Minibinder variants against a cytosolic protein from Bacillaceae

The target is a Bacillaceae cytosolic protein, or possibly one domain of it: MGFKETLNKYFNNHSESRDNHWDKNLRTKYYRTTKDKAFDTVLRYFRQLPNCEINSESEKHGEISINYKGKRRAFIIVTIIMVKPYRTAVDFSITTEGGLFDLGFSHNLIPKLYKALSKELQELDQQEQIY

The starting binder is: SELSEIEKEYREYRRRQLKKLGEIKSNGGTKEEYKKLQKEVYEMLHKFQAIIEVLHVLEAIREALQ

A model of the two together, with the target as the first chain:
Amino acid sequence: MGFKETLNKYFNNHSESRDNHWDKNLRTKYYRTTKDKAFDTVLRYFRQLPNCEINSESEKHGEISINYKGKRRAFIIVTIIMVKPYRTAVDFSITTEGGLFDLGFSHNLIPKLYKALSKELQELDQQEQIY
Amino acid sequence: SELSEIEKEYREYRRRQLKKLGEIKSNGGTKEEYKKLQKEVYEMLHKFQAIIEVLHVLEAIREALQ
Repeated sequence: MGFKETLNKYFNNHSESRDNHWDKNLRTKYYRTTKDKAFDTVLRYFRQLPNCEINSESEKHGEISINYKGKRRAFIIVTIIMVKPYRTAVDFSITTEGGLFDLGFSHNLIPKLYKALSKELQELDQQEQIY
Repeated sequence: SELSEIEKEYREYRRRQLKKLGEIKSNGGTKEEYKKLQKEVYEMLHKFQAIIEVLHVLEAIREALQ
């Protein structure tokens, strides 16, 4: 992790996953499942968390938004896009409330969410992308 | 491929708009402001999905003719 990436991690209030993220742990994960099953799994996961309140959901558009009320308050948007049959991308967009930067909170939350989802959905190998 | 490039462009667009939605929520924006942007994003998603579906059908036809 270089100097610029370190600054972006700690001096930002927003983090998101993407295919070509400089941090491999924030690269988009793909699951061997359908859009409907992935959506239901994500929704169920957040519904059972005491620190999370579903703000809105749309299965048609593959989107769930969550009010996160943990150590920091944050807004989480999850997108679920089936790019091929049984290859479904799940992405996170997290914005921390109350400040200019969150000292890496949103950045560190994304891998934890993926770890939880990968326990319930079969993670596919994504093609390695050399940055 | 053109299909891969179109998908990439749409996902980048959506990421930018989702960041704006998060900013509206975290900076005390109105519920109406949030819903307006969300609707615009959903309309674009629908158009993208239609284009992708057409391209997949065309590619399947091309492969069947080989």

All structures and outcomes here come from computed predictions of the interface, not from measurements of affinity.

When it comes to the binder mutations E12->P/Y34->W, predicted binding gets much worse than that of the starting design, the first template. There, E12 forms a salt bridge with target R18, and Y34 rests against target F75. The variant cannot be placed reliably. Proline may disrupt the first helix, although the bulkier tryptophan could also contribute.

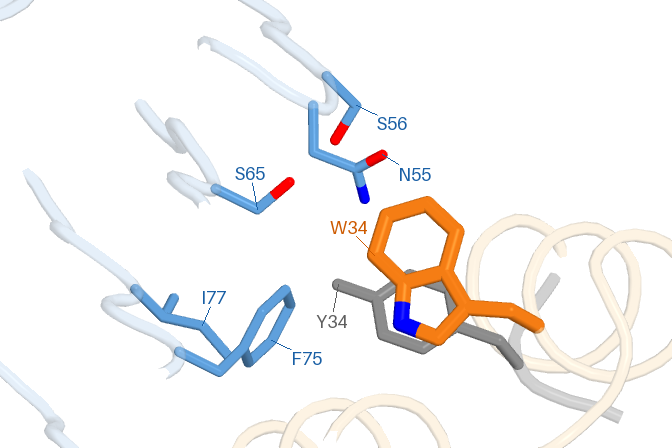
Y34->W near target N55, S65 and F75, with the old side chain gray, the new one orange and target residues blue. Here and below, any dashes link polar atoms that lie close in one sampled model; a bond that most other predictions lack is treated as absent in the text.

R11->W/R15->W: predicted binding deteriorates sharply versus the template. Binder R11 normally pairs with target D19 and D91 and hydrogen-bonds to target Y30, while R15 lies against target E16 and R18. No dependable complex emerges, plausibly because tryptophan cannot replace the positive charge facing the aspartates.

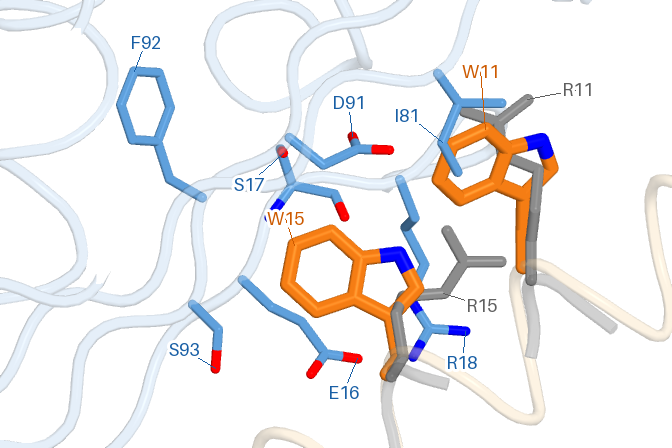
R11->W/R15->W laid onto the template's pose, near target E16, R18 and D91.

If E7->L/L18->A is made, binding is expected to be far better, and this variant becomes the template. L7 only grazes target V83, which E7 touched more fully, and A18 keeps target I77 but loses S93. Elsewhere, binder Y10 meets target I81, while R11 and R14 gain hydrogen bonds to target T28 and the G62 backbone, respectively. The smaller alanine may let the helix settle closer to the target's strands.

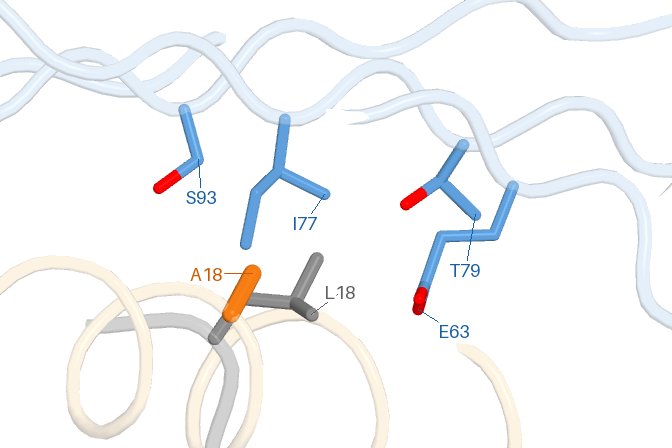
L18->A beside target I77, T79 and S93.

With R11->Y/R15->W/L21->I, predicted binding gets much worse, and the binder's position is uncertain. Both template arginines form salt bridges with target D91, and L21 touches target I77. Removing two charges seems a likelier cause than the conservative change to isoleucine.

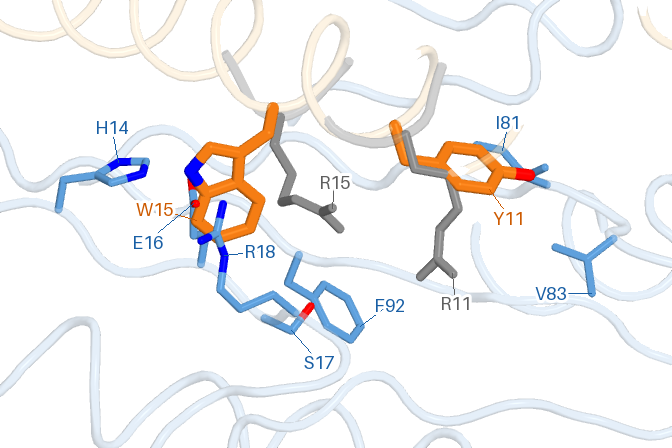
R11->Y/R15->W laid onto the template's pose, near target E16, R18 and I81.

R14->N/R15->Y: modelled binding falls far below the template's. The shorter N14 loses arginine's hydrogen bonds to the backbone of target H61 and G62 and scarcely reaches target T79 and I81. Y15 trades the salt bridge with target D91 for a hydrogen bond, which may serve that acidic site less well.

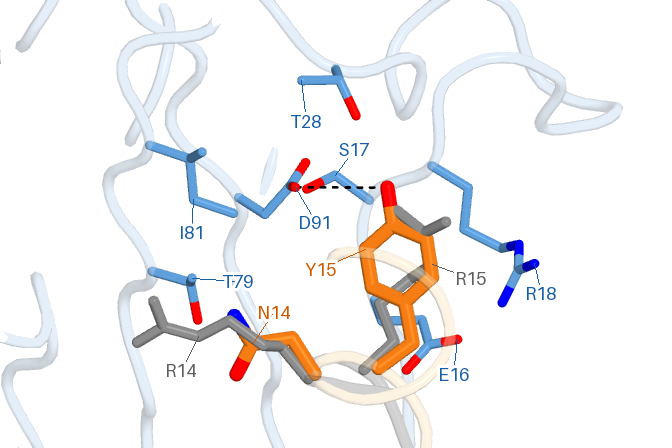
R14->N/R15->Y among target R18, T79, I81 and D91.

If R11->L/A18->Q is made, binding is expected to be far poorer. L11 gives up all of arginine's salt bridges and hydrogen bonds, retaining only a light touch on target I81. Q18 adds contact with target S93 and a hydrogen bond to target T79, apparently too little to compensate.

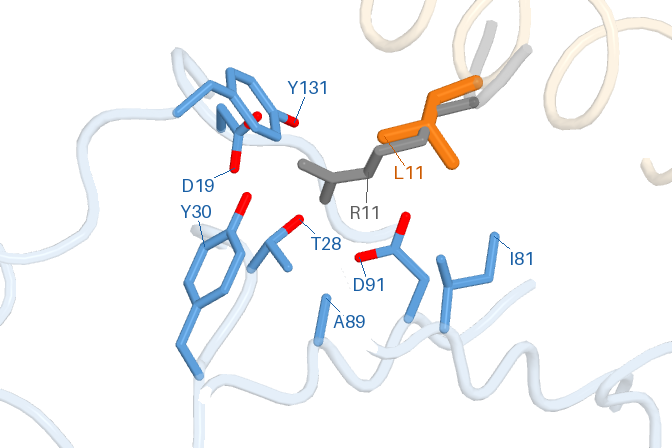
R11->L facing target D19, T28, Y30 and D91.

For L7->H/S26->Y/L45->M, predicted binding gets much worse. H7 sits against target V83, M45 keeps target H61, and Y26 spreads over target A74, F75 and T95 to E97, its hydrogen bond moving from the T95 backbone to that of A74. Binder Q38 and Y42 lose target S56 and S58, respectively, but the contacts do not clearly explain so large a drop.

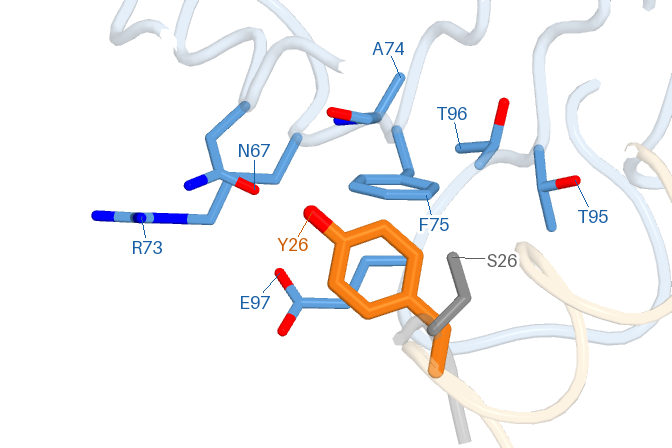
S26->Y beside target A74, F75, T95, T96 and E97.

A18->F/G22->K/Q38->K: predicted binding deteriorates steeply, leaving no trustworthy arrangement of the chains. In the template, A18 touches target I77, G22 skims target F75 and T95, and Q38 hydrogen-bonds to target S56. Large side chains at the two small positions may push the helix away.

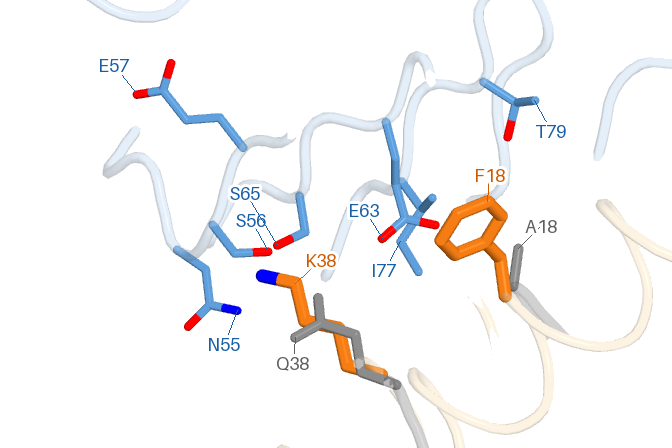
A18->F/Q38->K laid onto the template's pose, near target S56, E63 and I77.

If S4->F/A18->L is made, binding is expected to be poorer. F4 finds a new contact with target Y131, and L18 regains target S93. However, binder L21 loses target I77, and the bonds from R11 to target T28 and from R14 to target G62 disappear. Those bonds arrived together with alanine, suggesting that a small residue at 18 helps its neighbors engage.

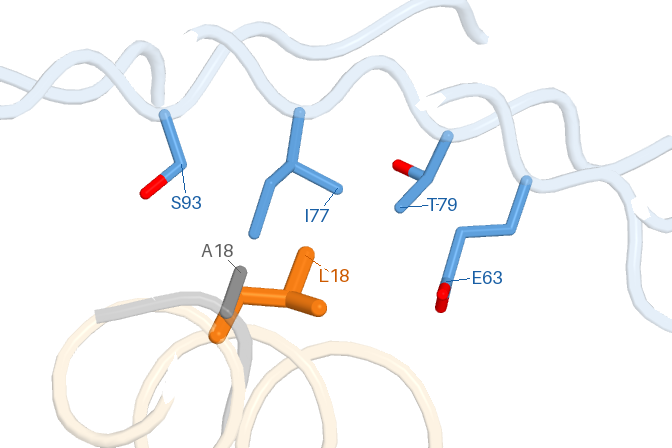
A18->L beside target E63, I77, T79 and S93.

When it comes to I6->K/S26->M/Q38->H, predicted binding gets better, and all three mutations enter the template. M26 gives up serine's hydrogen bond to the target T95 backbone but lies across target A74, F75 and T95 to E97. H38 bonds to target E63 instead of S56, and K6 has no lasting contact. Binder K25 and Q49 gain hydrogen bonds to target N55 and H61, respectively. Flexible methionine may fit its patch better than tyrosine does, though its contribution is not isolated.

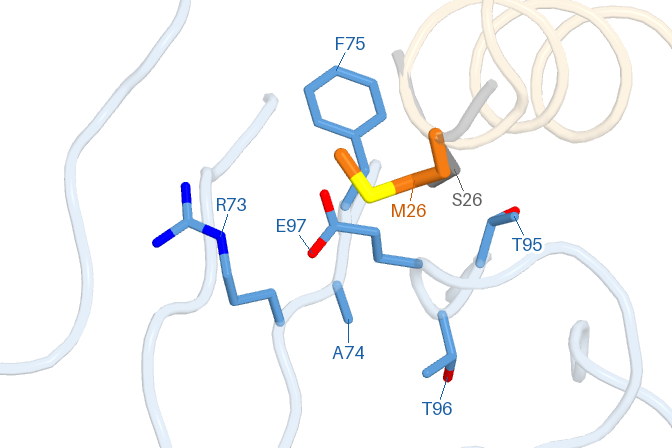
S26->M beside target A74, F75, T95, T96 and E97.

G22->D/N27->H/L45->F: computed binding deteriorates sharply versus the new template. There, G22 lies near target F75 and T95, the loop residue N27 bonds to the backbone of target G99, and L45 touches target H61. The variant has no reliable placement, perhaps because aspartate brings bulk and charge where glycine has neither.

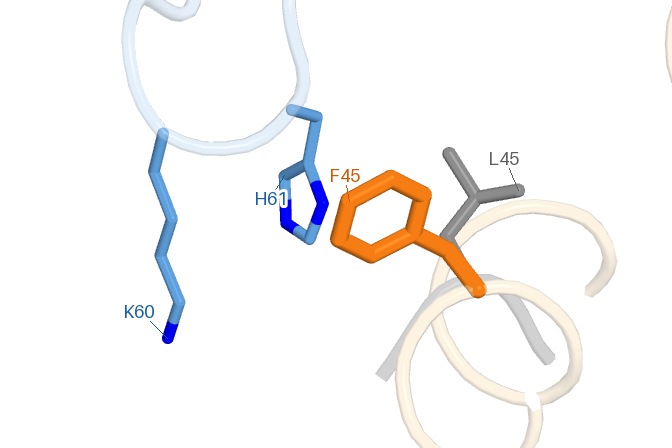
L45->F laid onto the template's pose, near target K60 and H61.

If G22->E/M26->S is made, binding is expected to be far poorer, again without a credible complex. Serine is too short for methionine's broad contact around target F75 and T95. Earlier templates accommodate S26, however, so glutamate at 22 is the stronger suspect.

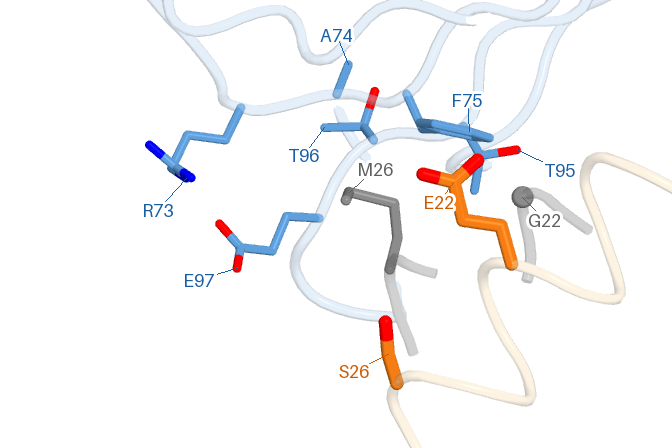
G22->E/M26->S laid onto the template's pose, near target F75, T95 and E97.

With R11->Y/R15->Y/K25->L, predicted binding gets much worse, and the binder's orientation is unresolved. The mutations remove the charges that pair with target D19 and D91, along with the lysine that engages target N55 and F75. Neutral aromatic rings again appear to be poor substitutes for the arginines.

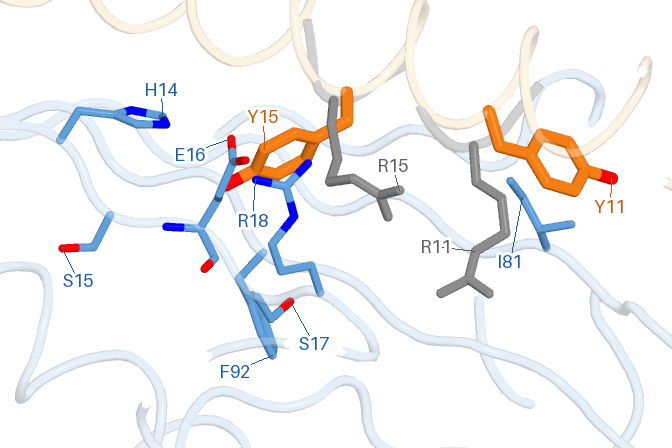
R11->Y/R15->Y laid onto the template's pose, near target E16, R18 and I81.

R11->P/E23->D: modelled binding drops far below the template's. P11 merely brushes target I81, losing the polar network with target D19, T28, Y30 and D91, and it may also distort the helix. D23 grazes target T95 just as E23 does, which points toward position 11 as the cause.

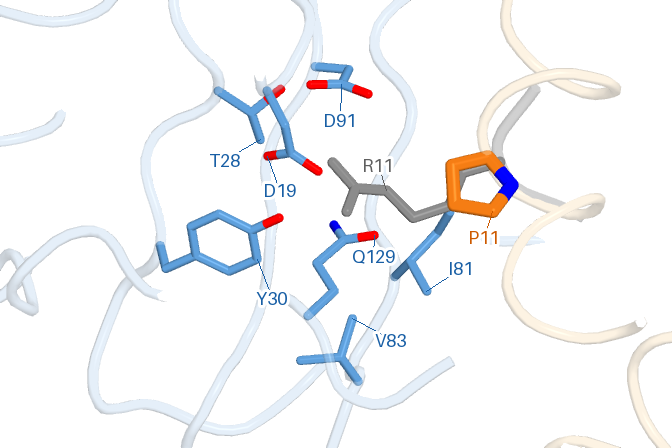
R11->P facing target D19, T28, Y30 and D91.

If L7->F/E12->Q is made, binding is expected to be comparable, and the template is kept. F7 covers target I81 as well as V83, while Q12 loses the salt bridge with target R18. Either that bridge matters little or the added nonpolar contact offsets its loss.

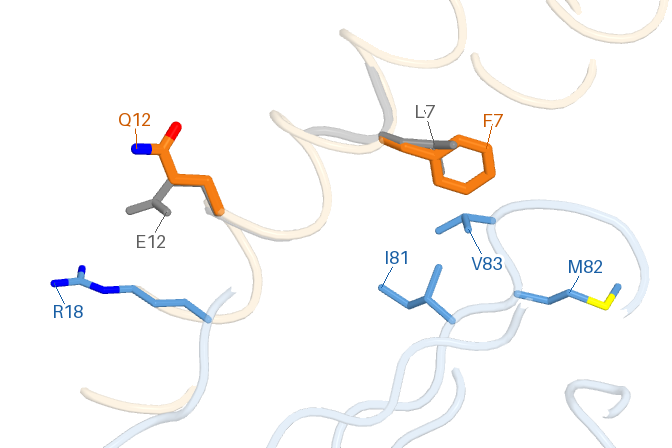
L7->F/E12->Q near target R18, I81 and V83.

For R14->A/Q49->N, predicted binding stays about where it was, and neither mutation is carried forward. A14 loses the hydrogen bonds to the backbone of target H61 and G62, and N49 keeps a bond to target K60 but not H61. Binder R15 and Y42 each gain a hydrogen bond, to target S17 and H61. R14 thus looks replaceable, hinting that R15->Y weighs more in the earlier R14->N/R15->Y variant.

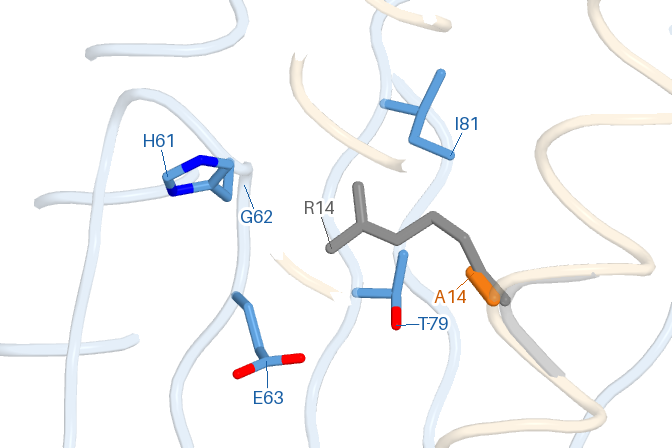
R14->A beside target H61, G62 and T79.

K19->T/G22->P/K25->Q: predicted binding deteriorates greatly versus the template. T19 keeps target H14, while Q25 loses the bond to target N55. P22 presses against target F75, I77 and T95, but binder L21, M26 and Y34 lose target I77, T96 and F75, respectively. Proline may bend the helix or wedge it off the surface.

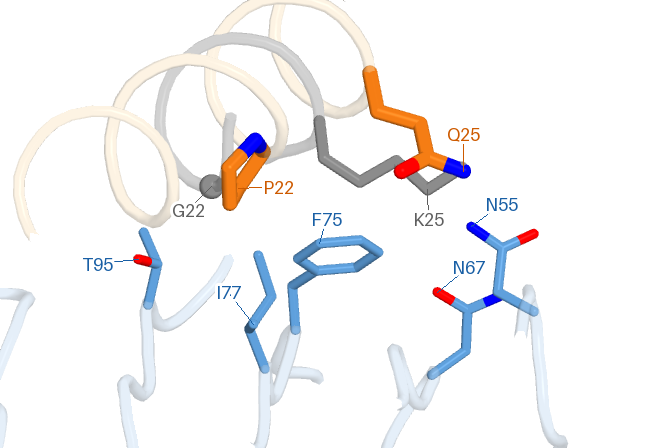
G22->P/K25->Q among target N55, F75, I77 and T95.

If A18->L/Y42->L/L45->F is made, binding is expected to be poorer. L42 still touches target H61 but loses target S58 and tyrosine's hydrogen bond to target E63. F45 contacts target H61 as leucine does. L18 reaches target S93, and once more binder R11 loses target T28, so both the bulk at 18 and the missing hydroxyl at 42 may contribute.

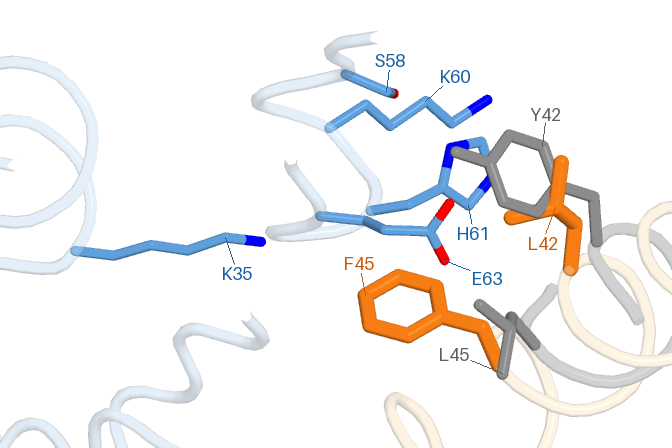
Y42->L/L45->F beside target S58, H61 and E63.

The best design overall carries I6->K/E7->L/L18->A/S26->M/Q38->H and is predicted to bind far better than the start, with a confidently modelled interface: SELSEKLKEYREYRRRQAKKLGEIKMNGGTKEEYKKLHKEVYEMLHKFQAIIEVLHVLEAIREALQ

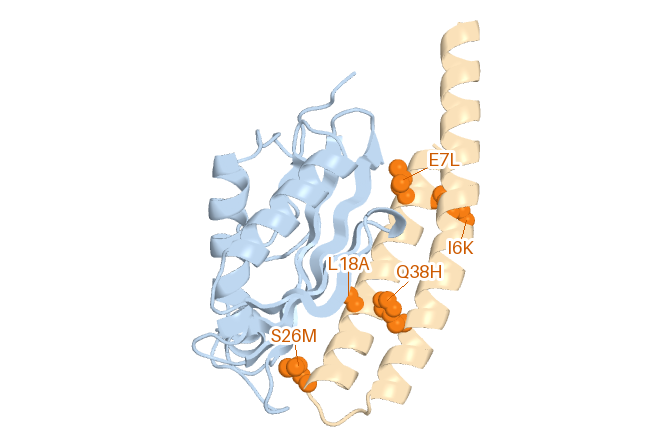
The final complex, with the target pale blue, the binder pale orange and side chains that differ from the start as orange spheres.

Because every variant combines mutations, the preferences of single positions remain inferences. The predictions most consistently favor arginine at binder position 11, facing target D19, T28, Y30 and D91, with a second arginine at 15 sharing D91. They also favor small residues where the first helix crosses the target's strands: alanine at 18 over target I77 and glycine at 22 near target F75 and T95. Around these, the favored design places flexible M26 across target A74, F75 and T95 to E97, K25 against target N55 and F75, and the hydrogen-bonding H38 and Y42 at target E63.

Binder positions 12, 14 and 49 appear more tolerant, and position 7 accepts leucine or phenylalanine against target V83. The predictions disfavor neutral replacements for R11 and R15, larger side chains at 18 or 22, and proline in the first helix, even where the new residue adds contacts of its own.